The target is an acylphosphatase from Planctomycetota: MTPTNAELIFHGRVQGVGFRATARDHARGVGLRGWVRNEADGTVRLVAQGPSEAVDCLRGLLESSFGAKITLVEQQTAFPVEEFSGFRILRG

The starting antibody Fv, with heavy (HC) and light (LC) chains each numbered sequentially, is: VH: EVQLQQSGAELVKAGASVKLSCPASGLSFTDSSLHWVKQRPEQGLEWIGRIFPFNGVTKFDPKFQGKATITADTSSNTAYLQLSSLTSEDTAVYYCARDSDDDIEYWGQGTTLTVSS VL: DIQMTQSSSSFSVSLGDRVTITCKATEDIENDLAWYQQKPGSAPRLLISGAKILQTGVPSRFSGSGSGKDYTLSITSLQTEDVATYYCQQSEDYPYTFGGGTKLEIK

This is the structural model for those sequences.
Amino acid sequence: MTPTNAELIFHGRVQGVGFRATARDHARGVGLRGWVRNEADGTVRLVAQGPSEAVDCLRGLLESSFGAKITLVEQQTAFPVEEFSGFRILRG
Amino acid sequence: EVQLQQSGAELVKAGASVKLSCPASGLSFTDSSLHWVKQRPEQGLEWIGRIFPFNGVTKFDPKFQGKATITADTSSNTAYLQLSSLTSEDTAVYYCARDSDDDIEYWGQGTTLTVSS
Amino acid sequence: DIQMTQSSSSFSVSLGDRVTITCKATEDIENDLAWYQQKPGSAPRLLISGAKILQTGVPSRFSGSGSGKDYTLSITSLQTEDVATYYCQQSEDYPYTFGGGTKLEIK
């Protein structure tokens, strides 16, 4: 069964490093919808709608792009709340 | 402090190529992307493209494919814009700029390129 | 490509005026819009990101608003240092594009 939403939380030196723009570009390239947002605690939250294979690809691309700047990734299946149009950066 | 010290003015013959440089300091060179923006005299701003120095990936306005090449050298913390087959349409000021958290915020002073016949 | 249109290329203004500069996109850009100020001989300066987020050091007389395809930059109580050309720029999709600019001139 392909999940409809996934939530990823990236820890490390992930804010102020072009992470959100890179995430948007990669997510669009693999056909995911959703958003990415800087969180007040210094993490980056990413919500992706699409096939689980595309979510895995996105995560791999981000881990390859940022390497050791990412110290932990939390991933869970999220309940569907709405259908997103495209993939966007949220700014607060 | 973030600084982008662009190379000096260039006067170049039509048909030649030129490579403009943008040494960067302040922000880690690999931590953000760098953009190039063209401004012809008394005209508006035109985005050429961006590079992510940490992996060398570029994004371009298709209008500049074949005209412009963007590269980055992480050993010298310098981005480059190469323009080929120069014509009078390439006479402009060229800005390099760096984003901070996905907004293009830090701009160099611009390099004036004049293409002569 | 998403085209950005600033319908006025220039405004004649007086000190103390409220000035409103508009910017229209050909597609919904979902507030992925920035406003820049450029004075002669200088590089552009980022004023507003995300359509309405005022940047550090930018006077509070500047504000941004709008959504979808239609966005505005407002300057209340115009000052002499606000005389410049103003550009909008979308970052929703590549290629990033700028509006044609709106020049403020003192009458």

All structures and binding effects here are computed, not measured, and may be mistaken.

What is HC Asp31Val, in CDR-H1, likely to do to binding? The starting design, our first template, has no reliable pose, so the aspartate's partners are unknown. The substitution likely diminishes binding. The variant cannot be placed reliably either, leaving the cause open.

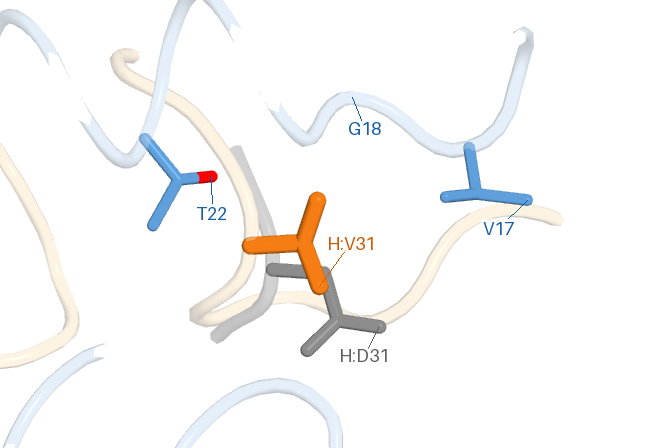
HC Asp31Val near target Val17, Gly18 and Thr22, with the old binder laid onto the new pose (old side chain gray, new orange, target residues blue). The close-ups each come from a single predicted structure, whose polar contacts are dashed; the text goes by what most predictions agree on, which may be fewer bonds.

Does HC Asp101Lys damage binding? This step reverses a charge in CDR-H3, where contacts are also undefined. It does; predicted binding suffers. The pose stays uncertain, though a positive charge may be unwelcome on this arginine-rich target.

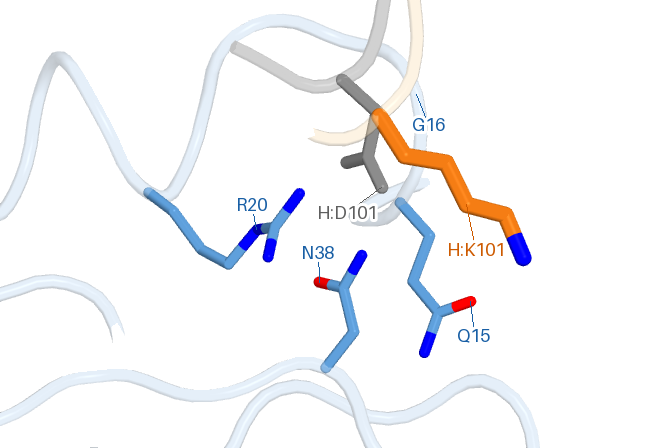
HC Asp101Lys with target Gln15, Gly16, Arg20 and Asn38.

Is HC Asp101Gln, which makes the same residue neutral, an improvement? No, a predicted regression. Again no dependable pose emerges, but the two results together suggest that the negative charge is useful.

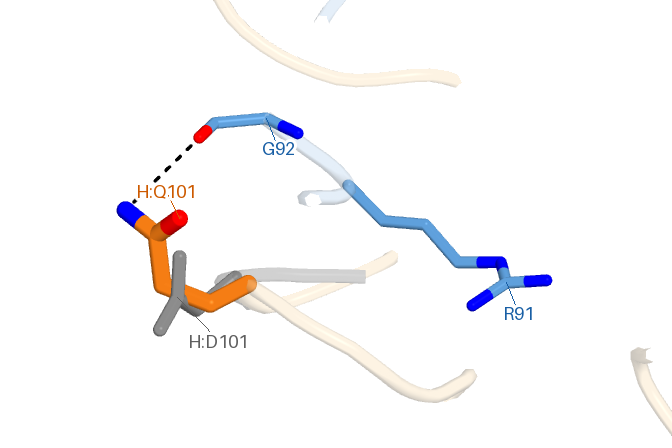
HC Asp101Gln near target Arg91 and Gly92, with the old binder laid onto the new pose.

What should HC Phe54Leu do to binding? This CDR-H2 phenylalanine has no assignable contacts. The substitution likely enhances binding and becomes the template. A credible pose appears, with HC Leu54 against target Phe66. Leucine may fit beside that ring more easily while remaining hydrophobic.

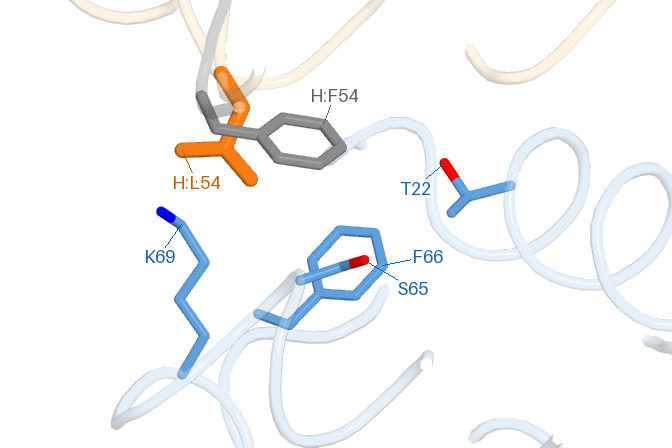
HC Phe54Leu with target Thr22, Ser65, Phe66 and Lys69.

Does LC Glu92Asp harm binding? In CDR-L3, the glutamate holds target Arg28 through a salt bridge and a backbone hydrogen bond. It doesn't; predicted binding is about the same, and the template stays. Aspartate keeps the hydrogen bond but pairs with target Arg88 instead, while HC Asp101 stops packing against target Arg20. One salt bridge seems to stand in for the other.

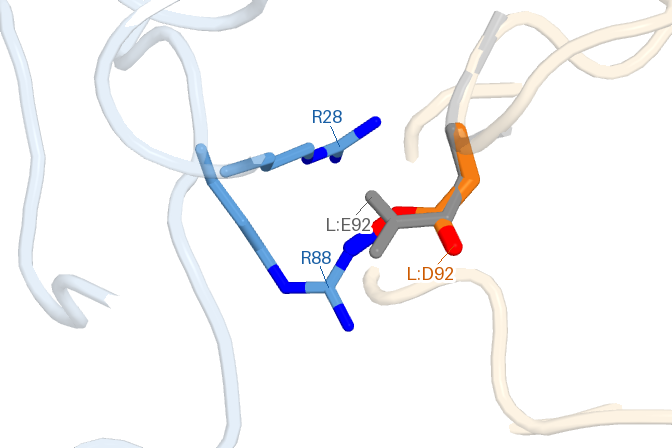
LC Glu92Asp with target Arg28 and Arg88.

Does HC Lys59Gly improve binding? The CDR-H2 lysine only grazes target Asp25. No, the prediction is a regression, and the pose becomes uncertain. So faint a contact hardly explains this; glycine may loosen the local backbone.

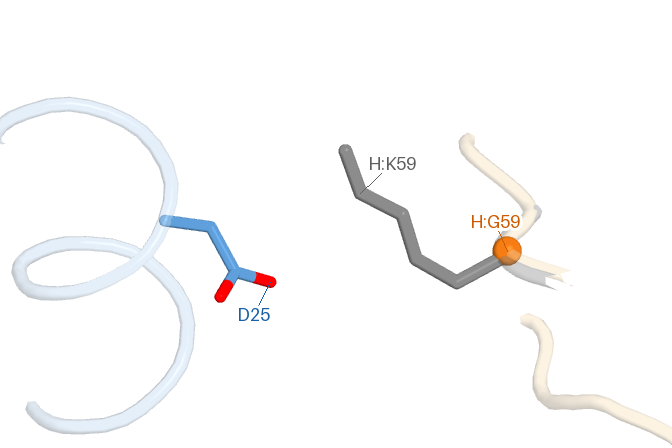
HC Lys59Gly near target Asp25, with the variant laid onto the earlier design's pose.

What is HC Asp102Asn likely to do? This CDR-H3 aspartate forms salt bridges with target Arg24 and Arg91 and rests against target Ile89. It likely diminishes binding greatly, and no reliable pose remains. Asparagine is nearly the same shape, so the missing charge is the probable cause.

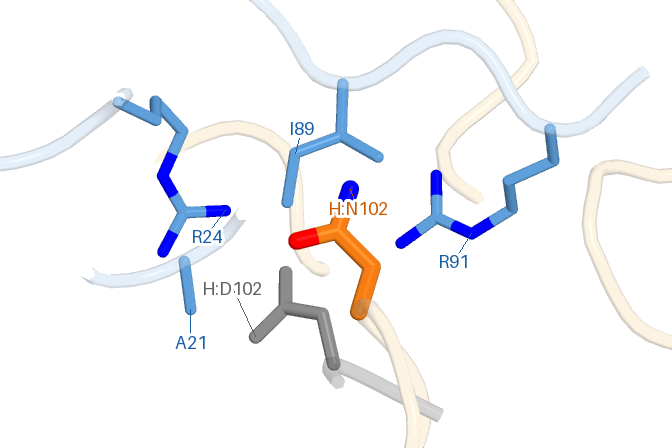
HC Asp102Asn near target Ala21, Arg24, Ile89 and Arg91, with the variant laid onto the earlier design's pose.

Does HC Ser32Gly damage binding? The CDR-H1 serine brushes target Val17 and Gly18. It doesn't; predicted binding improves, and this becomes the template. Glycine makes the same light contacts, so they do not explain the gain. Dropping the side chain may let the loop settle more comfortably.

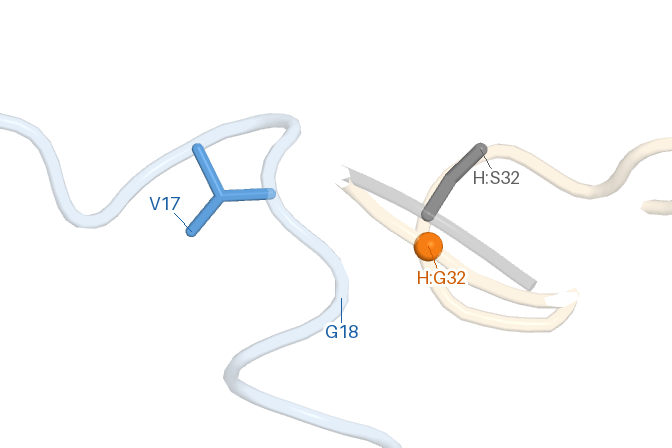
HC Ser32Gly with target Val17 and Gly18.

Is HC Asp101Asn an improvement? In the present template, the aspartate hydrogen-bonds to the backbone of target Gly18, Phe19 and Arg20, packs against Gly18 and Arg20, and forms a salt bridge with the latter. No, it is a large predicted regression, with no trustworthy pose. Backbone NH groups beside an arginine make a natural site for an anion, which would explain why lysine, glutamine and asparagine all fall short.

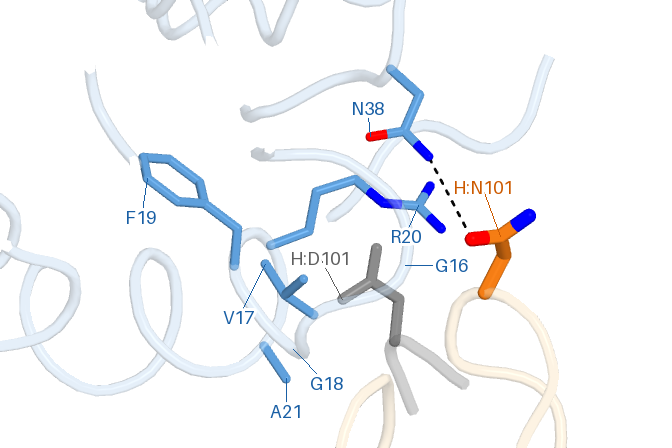
HC Asp101Asn with target Gly16, Val17, Gly18, Phe19, Arg20, Ala21 and Asn38.

What would HC Phe52Arg do to binding? The CDR-H2 ring lies against target Ala21. The substitution likely diminishes binding. Arginine hydrogen-bonds to target Thr22 and forms a salt bridge with target Asp25; HC Arg50 also pairs with Asp25 and escapes the like charge of target Arg24. These polar gains apparently cannot repay the lost hydrophobic contact.

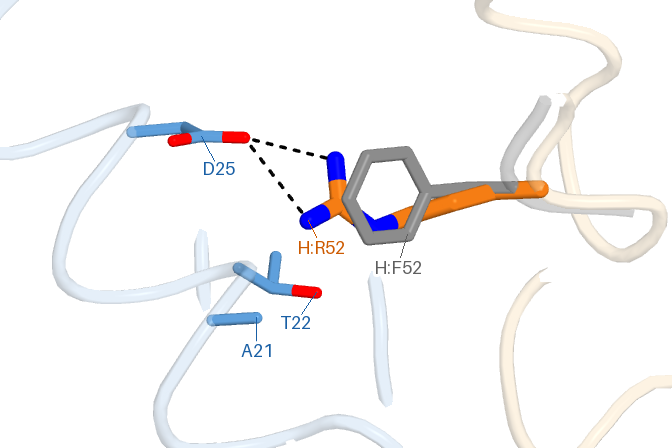
HC Phe52Arg with target Ala21, Thr22 and Asp25.

Does HC Phe52Thr, replacing the same ring with a small polar group, hurt binding? It does; predicted binding suffers. Threonine makes no lasting contact with the target. Both results suggest that covering target Ala21 takes a large nonpolar side chain.

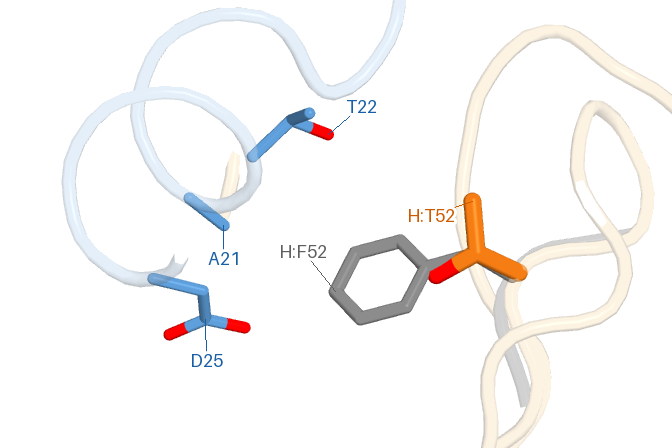
HC Phe52Thr with target Ala21, Thr22 and Asp25.

Does LC Glu30Phe represent an improvement? The CDR-L1 glutamate packs against target Arg88 and forms a salt bridge with it. Yes, a predicted improvement, and it is carried forward. Phenylalanine keeps the packing, while LC Glu92 picks up a salt bridge to Arg88. An aromatic ring pairs well with arginine, so the target residue may now enjoy both kinds of partner.

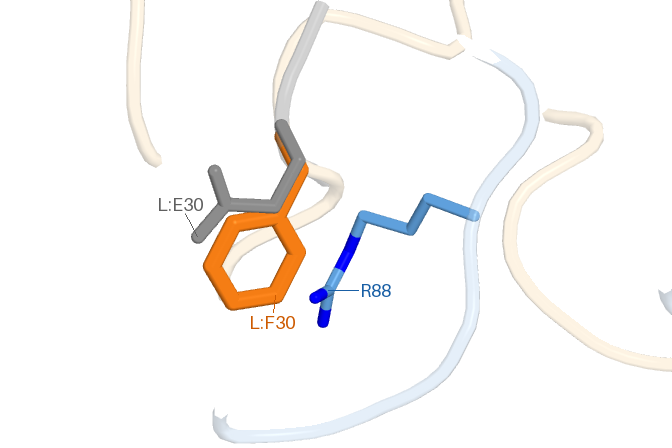
LC Glu30Phe with target Arg88.

What is the likely effect of HC Gly32Arg? The glycine makes only slight contact with target Val17 and Gly18. The substitution likely diminishes binding sharply, and the pose is no longer dependable. With glycine already preferred to serine, there is probably no room for a long, charged side chain.

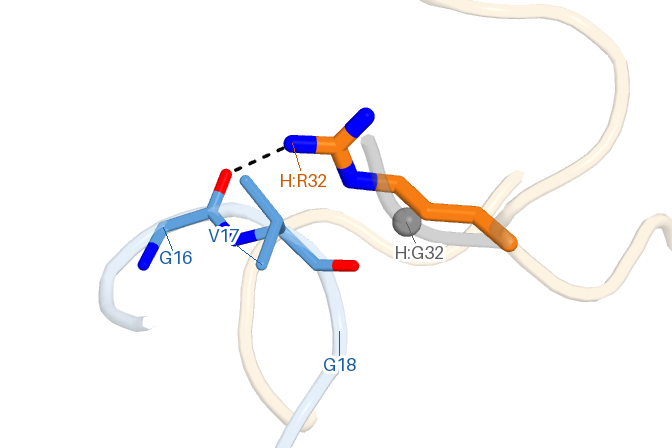
HC Gly32Arg with target Gly16, Val17 and Gly18.

Does HC Asn55Phe damage binding? This CDR-H2 asparagine just reaches target Ser65. It does; predicted binding suffers. The ring packs against Ser65, and HC Arg50, Asp101 and Asp102 gain contacts with target Asp25, Asn38 and Arg20, respectively. However, HC Phe52 leaves target Ala21, HC Leu54 leaves target Phe66, and HC Asp101 loses its packing on Arg20. The added bulk seems to displace more valuable neighbors.

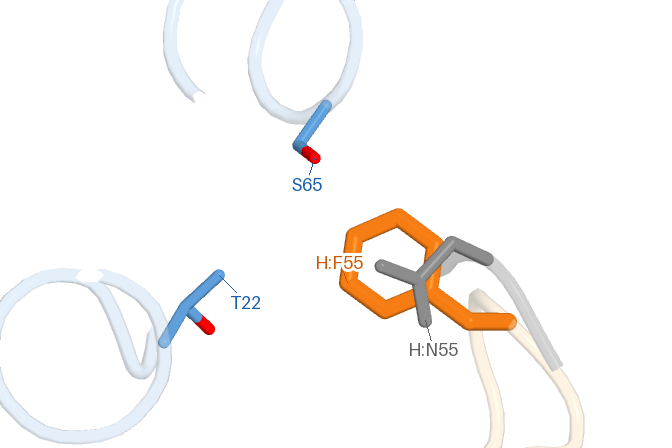
HC Asn55Phe with target Thr22 and Ser65.

Is LC Ser91Asp an improvement? The CDR-L3 serine makes glancing contact with target Arg24 and Arg91. Yes, predicted binding improves, and the substitution is kept. Aspartate gains a backbone hydrogen bond with Arg24 and a salt bridge with Arg91, the probable source of the benefit. HC Asp101 gains contacts with target Gly16 and Asn38, and packing on target Arg20 passes from it to HC Asp102. Salt bridges from HC Asp31 to target Lys69 and from HC Asp102 to Arg24 are lost.

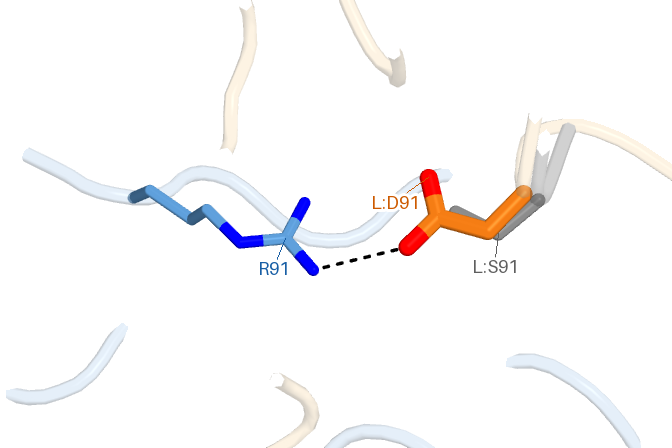
LC Ser91Asp with target Arg91.

The best design combines HC Ser32Gly/Phe54Leu with LC Glu30Phe/Ser91Asp. It has a confidently modelled interface and is predicted to bind far better than the start: VH: EVQLQQSGAELVKAGASVKLSCPASGLSFTDGSLHWVKQRPEQGLEWIGRIFPLNGVTKFDPKFQGKATITADTSSNTAYLQLSSLTSEDTAVYYCARDSDDDIEYWGQGTTLTVSS VL: DIQMTQSSSSFSVSLGDRVTITCKATEDIFNDLAWYQQKPGSAPRLLISGAKILQTGVPSRFSGSGSGKDYTLSITSLQTEDVATYYCQQDEDYPYTFGGGTKLEIK

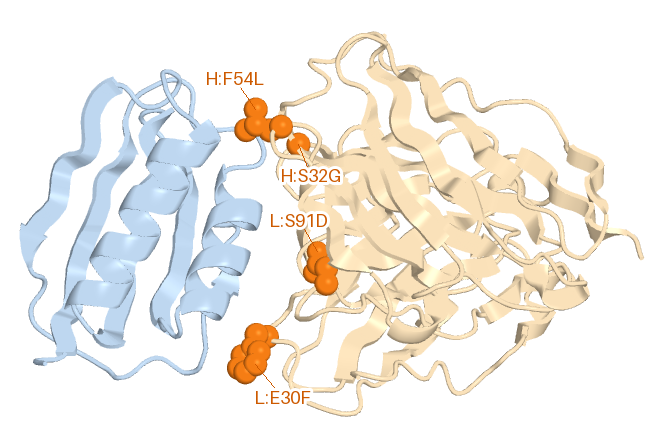
The final complex, with the target pale blue, the binder pale orange and side chains that differ from the start as orange spheres.

The predictions favor, above all, acidic side chains facing the target's arginines. HC Asp101 and Asp102 engage target Arg20, with Asp101 also reaching target Gly16 and Asn38. HC Asp103, LC Asp32 and LC Asp91 surround target Arg91. LC Glu92 and Asp93 pair with target Arg28, and Glu92 also with target Arg88. Among contacts no step varied, LC Tyr94 and Tyr96 hydrogen-bond to target Arg24.

They also favor well-sized nonpolar contacts: HC Phe52 on target Ala21, HC Leu54 on target Phe66 and LC Phe30 on target Arg88, with glycine at HC position 32. They disfavor removing the charge of HC Asp101 or Asp102, trading HC Phe52 for a polar residue, adding bulk at HC positions 32 or 55, and the substitutions HC Asp31Val and Lys59Gly.